# Side-chain swaps in a nanobody against flavin reductase

Target, flavin reductase from Micromonospora sp. KC723: MARERGPLVTVLDGIRTVTGHIGYPPSWDCEACGEPWPCPNFQTIPPDRLTTSTLIPVMAFLLSRAIKDLRGRPEGPEPPEIVQRFVWFLPLSDDEARAIALRLR

Starting nanobody, numbered sequentially: QVQLVESGGGLVQPGRSLRLSCAASGYTISNRWSAWYRQAPGKQRELVASITGNGLTNYADSVKGRFTISRDNGKNTVYLQMNSLKPEDTAVYYCNVGFRDYWGQGTQVTVSS

A model of the two together, with the target as the first chain:
């Protein structure tokens, strides 16, 4: 049975194929390890397997959806923590994570 | 209901060490952002140290090299190891988790000869 494919699902399917670690909306839990995706195992993948020049636009695209899906859940992450998780490869300060979260609310 | 209980404070001489603990209940800290703040009398609460869900740490300039934040997921507890304590470290220390507005009573640290 085929599910409807949009740009977001197409991107996630591609990441799944390359890495073996992916979480889909609305839960964003990793199918392989059960941790919140991007999971610790995904975050250890060497950047050369993920094209660095496209990583920021791709993760920013996914981050916008993830904030909408994950905020406001009981015991769920606050938006700055979602930012830190989705752009783990950037050395953001806590205040920078808060600022990005505010822009993407 | 989320509760945060800070402990491990005390009166110590300059140059000594203390280890603060923050035990969380009603909130799971595994792979979650956590932080220590401190507030001296008449001053605003300031960030001392933080640790992200994936372990990236940040420290206030005044404590870099002396303090270490860590987390024990099995005990649902956040720690602050404070070495080489100075009188200016005197404050009530508070933990915070998940970027949420949850605060405990804090633990007093007094560094005096």
């Amino acid at each position: 049975m085929a599910r409807e494919r949009g740009p977001l699902v197409t991107v996630l399917d591609g990441i799944r194929t390359v890495t073996g670690h992916i979480g889909y909306p609305p839960s964003w839990d990793c199918e392989a390890c059960g941790e919140p995706w991007p999971c610790p195992n995904f975050q250890t993948i060497p950047p050369d397997r993920l094209t660095t020049s496209t990583l920021i636009p791709v993760m920013a695209f996914l981050l916008s959806r993830a904030i909408k899906d994950l905020r406001g859940r009981p015991e769920g992450p606050e938006p700055p923590e979602i930012v830190q998780r989705f752009v783990w490869f950037l050395p953001l300060s806590d205040d920078e994570a808060r600022a990005i979260a505010l822009r993407l609310r | 209901q989320v509760q945060l209980v800070e402990s491990g404070g005390g009166l110590v001489q300059p140059g000594r060490s203390l280890r603060l603990s923050c035990a969380a209940s009603g909130y799971t800290i595994s792979n979650r952002w956590s932080a220590w703040y401190r507030q001296a009398p008449g001053k605003q609460r300031e960030l001392v140290a933080s640790i992200t869900g994936n372990g990236l740490t940040n420290y206030a300039d005044s404590v870099k090299g002396r303090f270490t934040i860590s987390r024990d997921n099995g005990k649902n507890t956040v720690y602050l190891q404070m070495n080489s304590l100075k009188p200016e470290d005197t404050a009530v220390y508070y933990c915070n988790v998940g970027f949420r507005d949850y605060w405990g009573q804090g633990t007093q640290v007094t560094v005096s000869s």

Every structure and change in binding described here is predicted, not measured.

## L56I, F99L and D101T

What happens with L56I in the binder's CDR2 loop and F99L and D101T in CDR3?

Result: Predicted binding is far weaker than for the starting design, our baseline. Binder F99 packs against target E78, P80, E81, Q84, D94 and R98, while the other two positions make no stable contact. The variant has no reliable pose, but losing the broad ring is the likeliest cause.

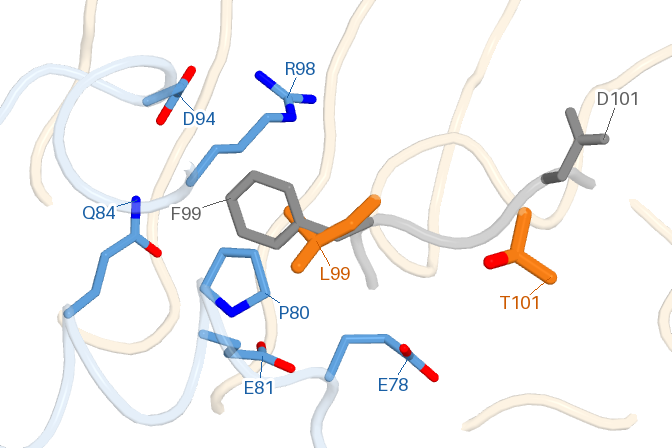
F99L and D101T on the earlier pose near target E81 and R98, with old side chains gray, new ones orange and target residues blue. Only one of the repeated predictions is pictured each time, with dashes for its possible hydrogen bonds; the discussion ignores those that don't recur across predictions.

## W33R and F99L

What if F99L comes with W33R in CDR1?

Result: This variant scores far below the baseline. It removes both the F99 ring and binder W33, which rests against target E81 and D94 and hydrogen-bonds to D94. The new contacts are uncertain, and either swap could be responsible.

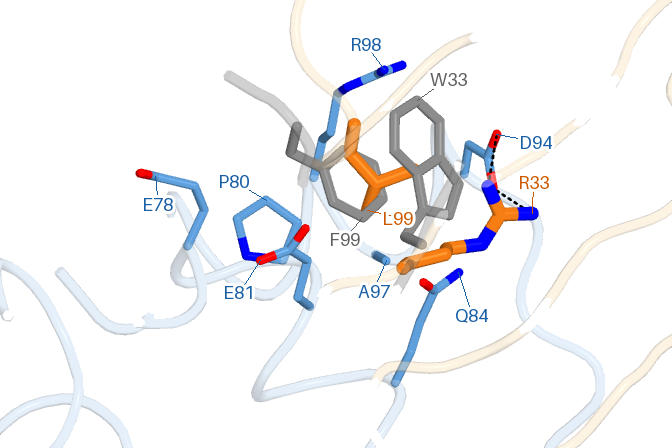
F99L and W33R beside target E81, D94 and R98.

## G26Y and W33Y

How do two CDR1 tyrosines, G26Y and W33Y, fare?

Result: The variant is predicted to bind more tightly and becomes the baseline. Binder Y33 keeps tryptophan's contacts with target E81 and D94, and Y26 finds no lasting partner. Binder F99 loses target D94, and binder R100 loses its packing and salt bridge with target E78, so the contacts do not explain the gain.

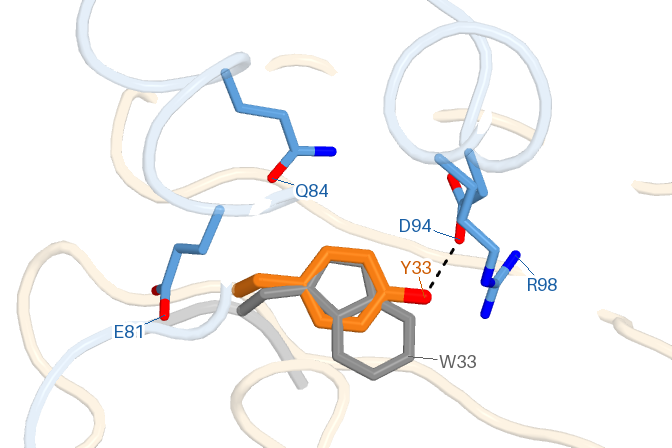
W33Y beside target E81 and D94.

## G98Y, F99E and R100Q

What follows from rewriting CDR3 with G98Y, F99E and R100Q?

Result: We expect a much weaker binder. In the baseline, F99 packs against target P80 and E81, and binder R100 hydrogen-bonds to target G76's backbone. The variant cannot be placed reliably; glutamate may be repelled by this acidic patch, and tyrosine may crowd it.

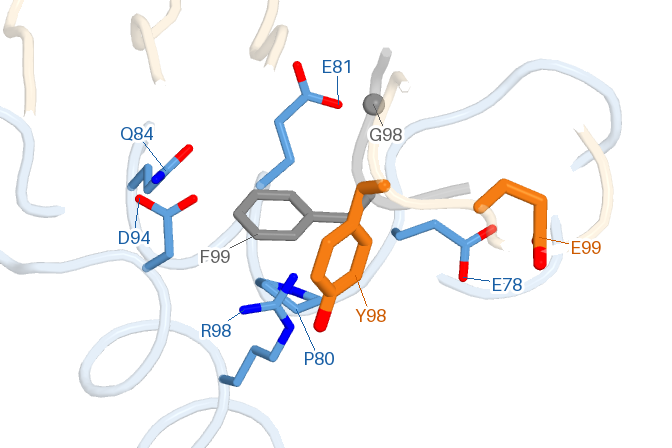
G98Y and F99E on the earlier pose near target E78 and E81.

## Y26G and R100L

What about restoring glycine with Y26G while adding R100L?

Result: Predicted binding is much weaker. Binder Y26 has no stable contact to lose, but leucine's side chain cannot replace arginine's hydrogen bond to target G76. Without a dependable pose, the cause stays open.

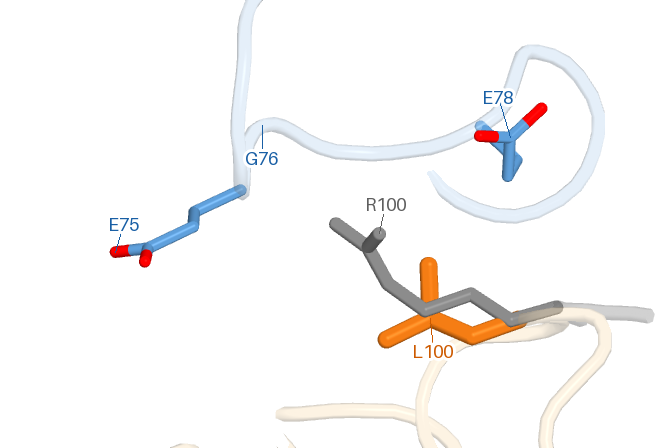
R100L on the earlier pose near target E75, G76 and E78.

## Y33R, L56Y and R100L

How does one swap per loop, Y33R, L56Y and R100L, turn out?

Result: It scores above the baseline, and all three swaps carry forward. The pose shifts. Binder R33 keeps the backbone hydrogen bond to target E81 and forms a salt bridge with D94, despite the target's like-charged R98 nearby. Binder Y56 lies against target L90 and P91, nonpolar residues that suit a ring and that leucine only grazes.

Binder L100 trades the hydrogen bond for packing against target E75 and E78, and binder F99 regains target D94. No swap earns the credit alone. Both R33 and L100 also appear in losing variants, so context seems to matter.

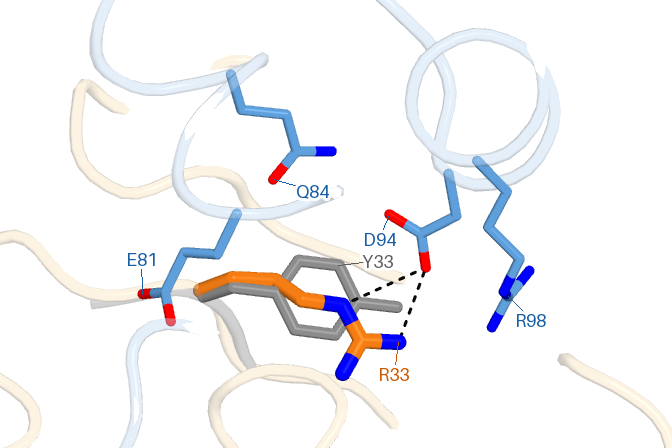
Y33R beside target E81, D94 and R98.

## R32N, G98H and F99N

What do R32N in CDR1 and G98H and F99N in CDR3 do?

Result: The variant is predicted to bind far more weakly. Binder R32 forms a salt bridge with target E81 and hydrogen-bonds to E75's backbone. No clear pose emerges, plausibly because the asparagines supply neither that charge nor F99's broad surface.

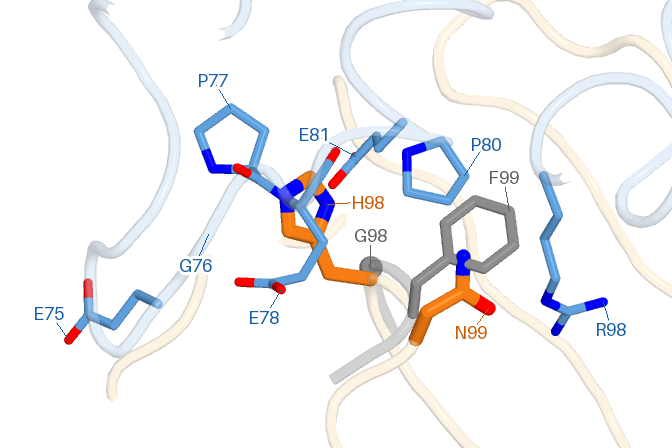
F99N and G98H on the earlier pose near target E78, P80 and E81.

## R32F and R33S

Suppose both CDR1 arginines change, through R32F and R33S?

Result: The score falls far below the baseline. The binder's placement is unresolved, but neither new side chain can form the salt bridges to target E81 and D94, a likely reason.

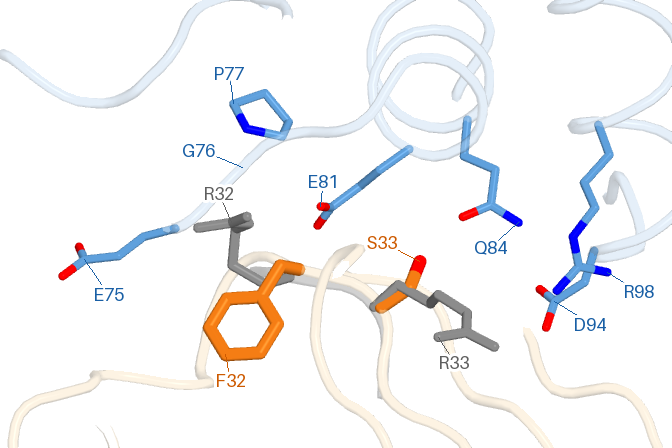
R32F and R33S on the earlier pose near target E81 and D94.

## Y26D, N31L and F99T

Where do Y26D, N31L and F99T lead?

Result: A far weaker binder is expected. Binder Y26 only brushes target E75, and binder N31 target E35 and P40. Although the new contacts are unknown, suspicion falls on small threonine replacing the extensively packed F99.

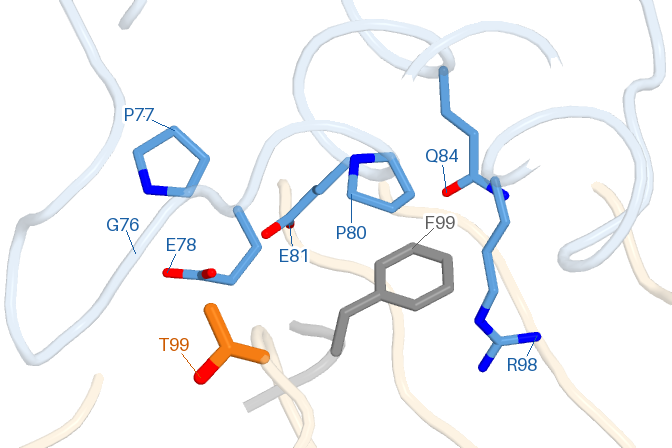
F99T on the earlier pose near target P80, E81 and Q84.

## R33H, S50A and L100E

How about R33H and L100E, with S50A in CDR2?

Result: Predicted binding is far weaker. No trustworthy pose remains. Mostly neutral histidine probably loses the salt bridge to target D94, which binder S50 only skims, while glutamate would put negative charge beside target E75 and E78.

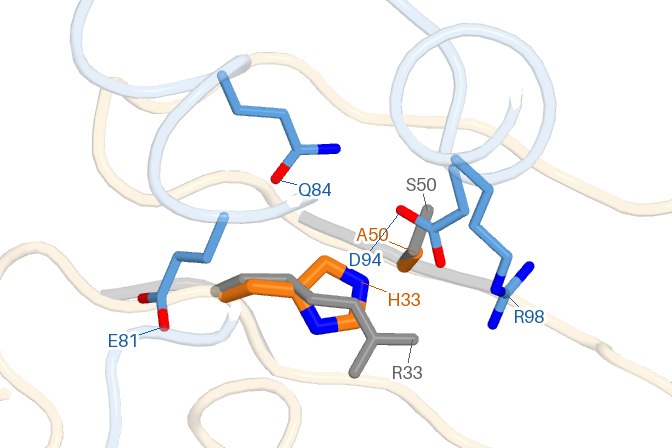
R33H and S50A on the earlier pose near target E81 and D94.

## R32G and R33Y

What if R32G accompanies a return to tyrosine, R33Y?

Result: The pair scores far below the baseline. The charges that pair with target E81 and D94 are gone, and the pose is uncertain. Since an earlier baseline accommodates Y33, losing binder R32 may matter more.

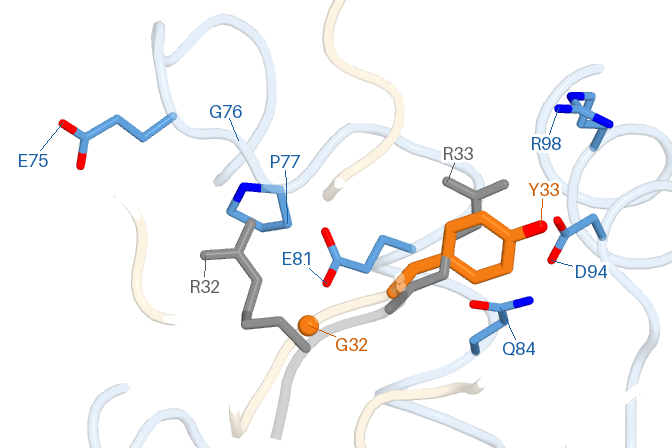
R33Y and R32G on the earlier pose near target E75, E81 and D94.

## R32I and S50P

What comes of R32I with S50P?

Result: This variant is predicted to bind much more weakly. It sits differently, with binder I32 against target P40 and T44, and binder P50 against target P91. Losing the E81 salt bridge, or distorting the backbone with proline, could explain the move.

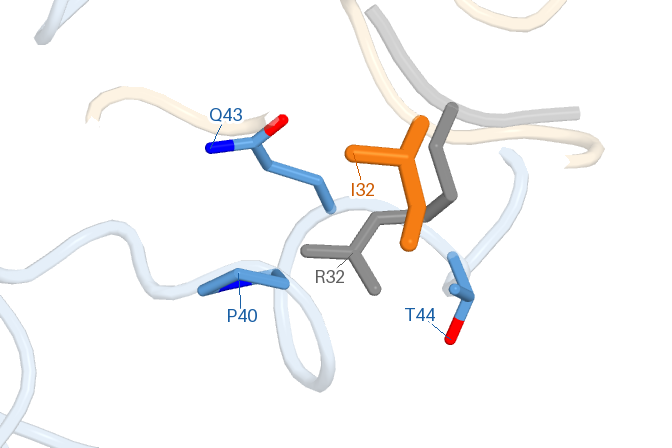
R32I near target P40 and T44, with the old binder laid onto the new pose.

## Y26G, Y56I and L100R

How do Y26G, Y56I and L100R compare with the baseline?

Result: They score far below it. Binder R100 gains a salt bridge to target E78 and hydrogen bonds to the R73 and G76 backbones. Binder I56 keeps target P91 but loses L90, and position 26 still only grazes target E75. The added polar contacts apparently do not offset what is lost.

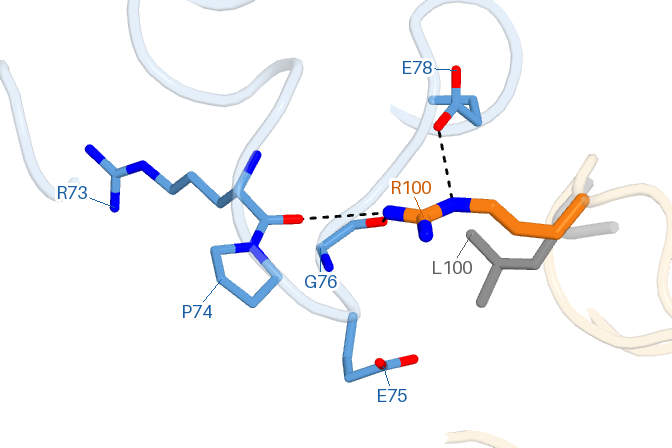
L100R beside target R73, G76 and E78.

## R33P and L100I

What would you expect from R33P and L100I?

Result: Predicted binding is much weaker. In a different pose, binder P33 merely brushes target P40 and Q43, and binder I100 moves to target P91. Proline has neither a charge nor a backbone NH, which may undo the hold on target E81 and D94.

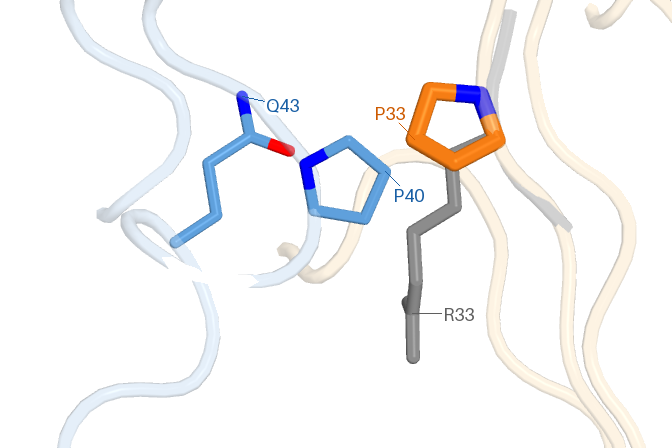
R33P near target P40 and Q43, with the old binder laid onto the new pose.

## R32Q and S50R

What if an arginine moves, through R32Q and S50R?

Result: The variant is expected to be a far weaker binder. Its pose is unclear. Glutamine cannot form a salt bridge with target E81, and arginine may be too bulky for serine's place, even near target D94.

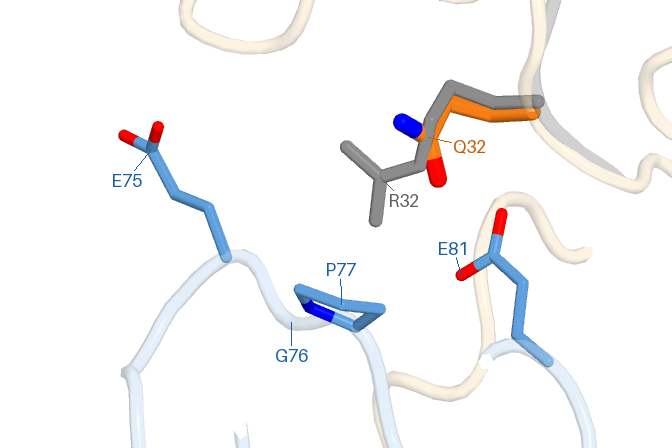
R32Q on the earlier pose near target E75 and E81.

## N31G, N54L and G98I

How does the binder respond to N31G, N54L and G98I?

Result: It scores far below the baseline. In CDR2, N54 hydrogen-bonds to target W88's backbone, which leucine's side chain cannot do. The other two positions touch only lightly but might shape their loops; no reliable structure settles this.

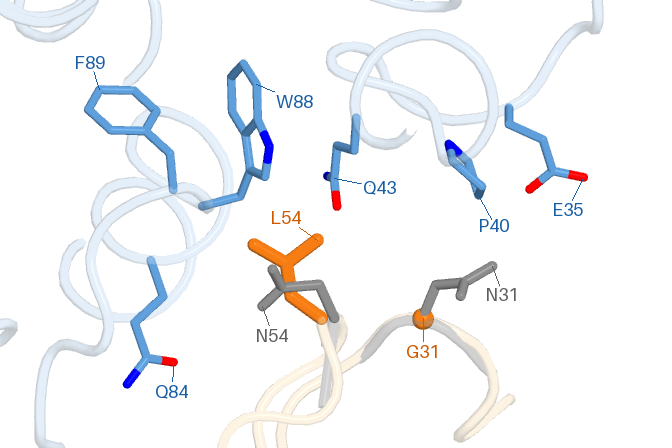
N54L and N31G on the earlier pose near target P40 and W88.

## R33W and L100R

What happens when R33W and L100R restore two starting residues?

Result: Predicted binding is far weaker. Binder W33 hydrogen-bonds to target D94 in place of the salt bridge, and binder R100 reaches target G76's backbone. As the pose shifts, binder R32 and Y56 lose their contacts with target E75 and L90, respectively, which may add to the cost.

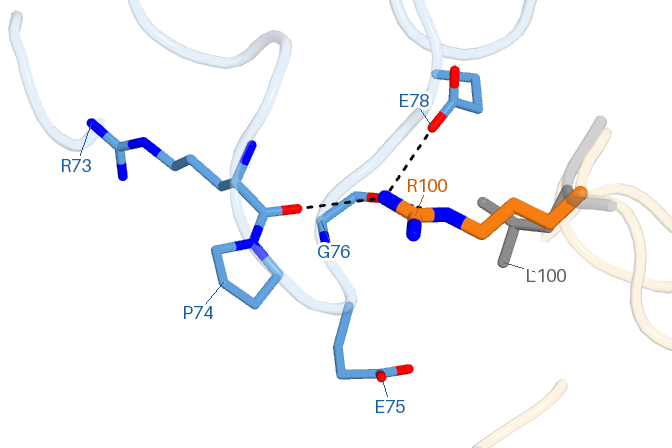
L100R beside target E75, G76 and E78.

## N31V and Y102N

What about N31V in CDR1 with Y102N in CDR3?

Result: The variant is predicted to bind far more weakly. Binder V31, like asparagine, only skims the target around E35 and P40. Binder Y102's hydrogen bond to target P74's backbone disappears, perhaps because asparagine is too short, and this seems the likelier cause.

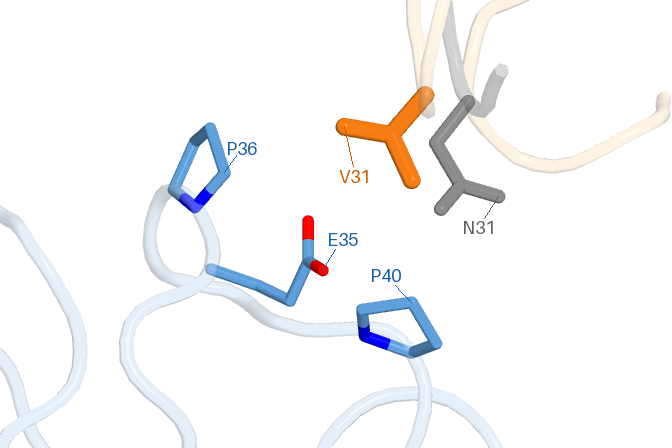
N31V beside target E35, P36 and P40.

## What this target wants

The best design comes from the Y33R, L56Y and R100L variant. It differs from the start by G26Y, W33R, L56Y and R100L, and is predicted to bind far more tightly, with a confidently modelled interface.

Final sequence: QVQLVESGGGLVQPGRSLRLSCAASYYTISNRRSAWYRQAPGKQRELVASITGNGYTNYADSVKGRFTISRDNGKNTVYLQMNSLKPEDTAVYYCNVGFLDYWGQGTQVTVSS

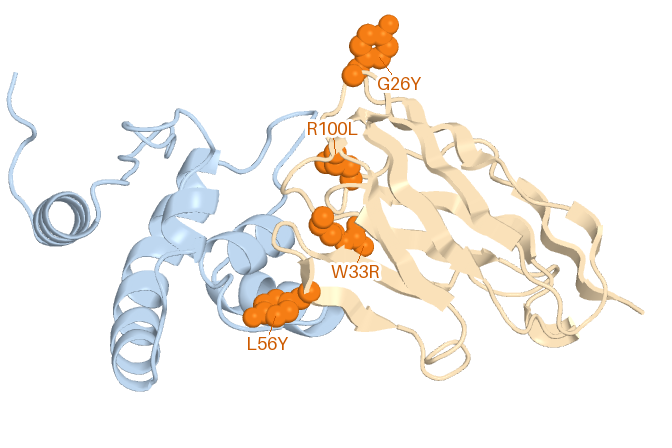
The final complex, with the target pale blue, the binder pale orange and the changed side chains as orange spheres.

The predictions favor arginines at binder positions 32 and 33, paired with target E81 and D94, and phenylalanine at 99 across the patch around target P80. They also favor tyrosine at 56 against target L90 and P91 and, in this setting, leucine at 100 against target E75 and E78. Binder N54 and Y102 add hydrogen bonds to the target backbone, and binder N58 rests against target S93.

Because every variant combines swaps, these preferences are inferences. The predictions argue against shrinking binder F99, neutralizing R32, placing acidic residues at 99 or 100, adding bulk at 98, or introducing proline at 33 or 50.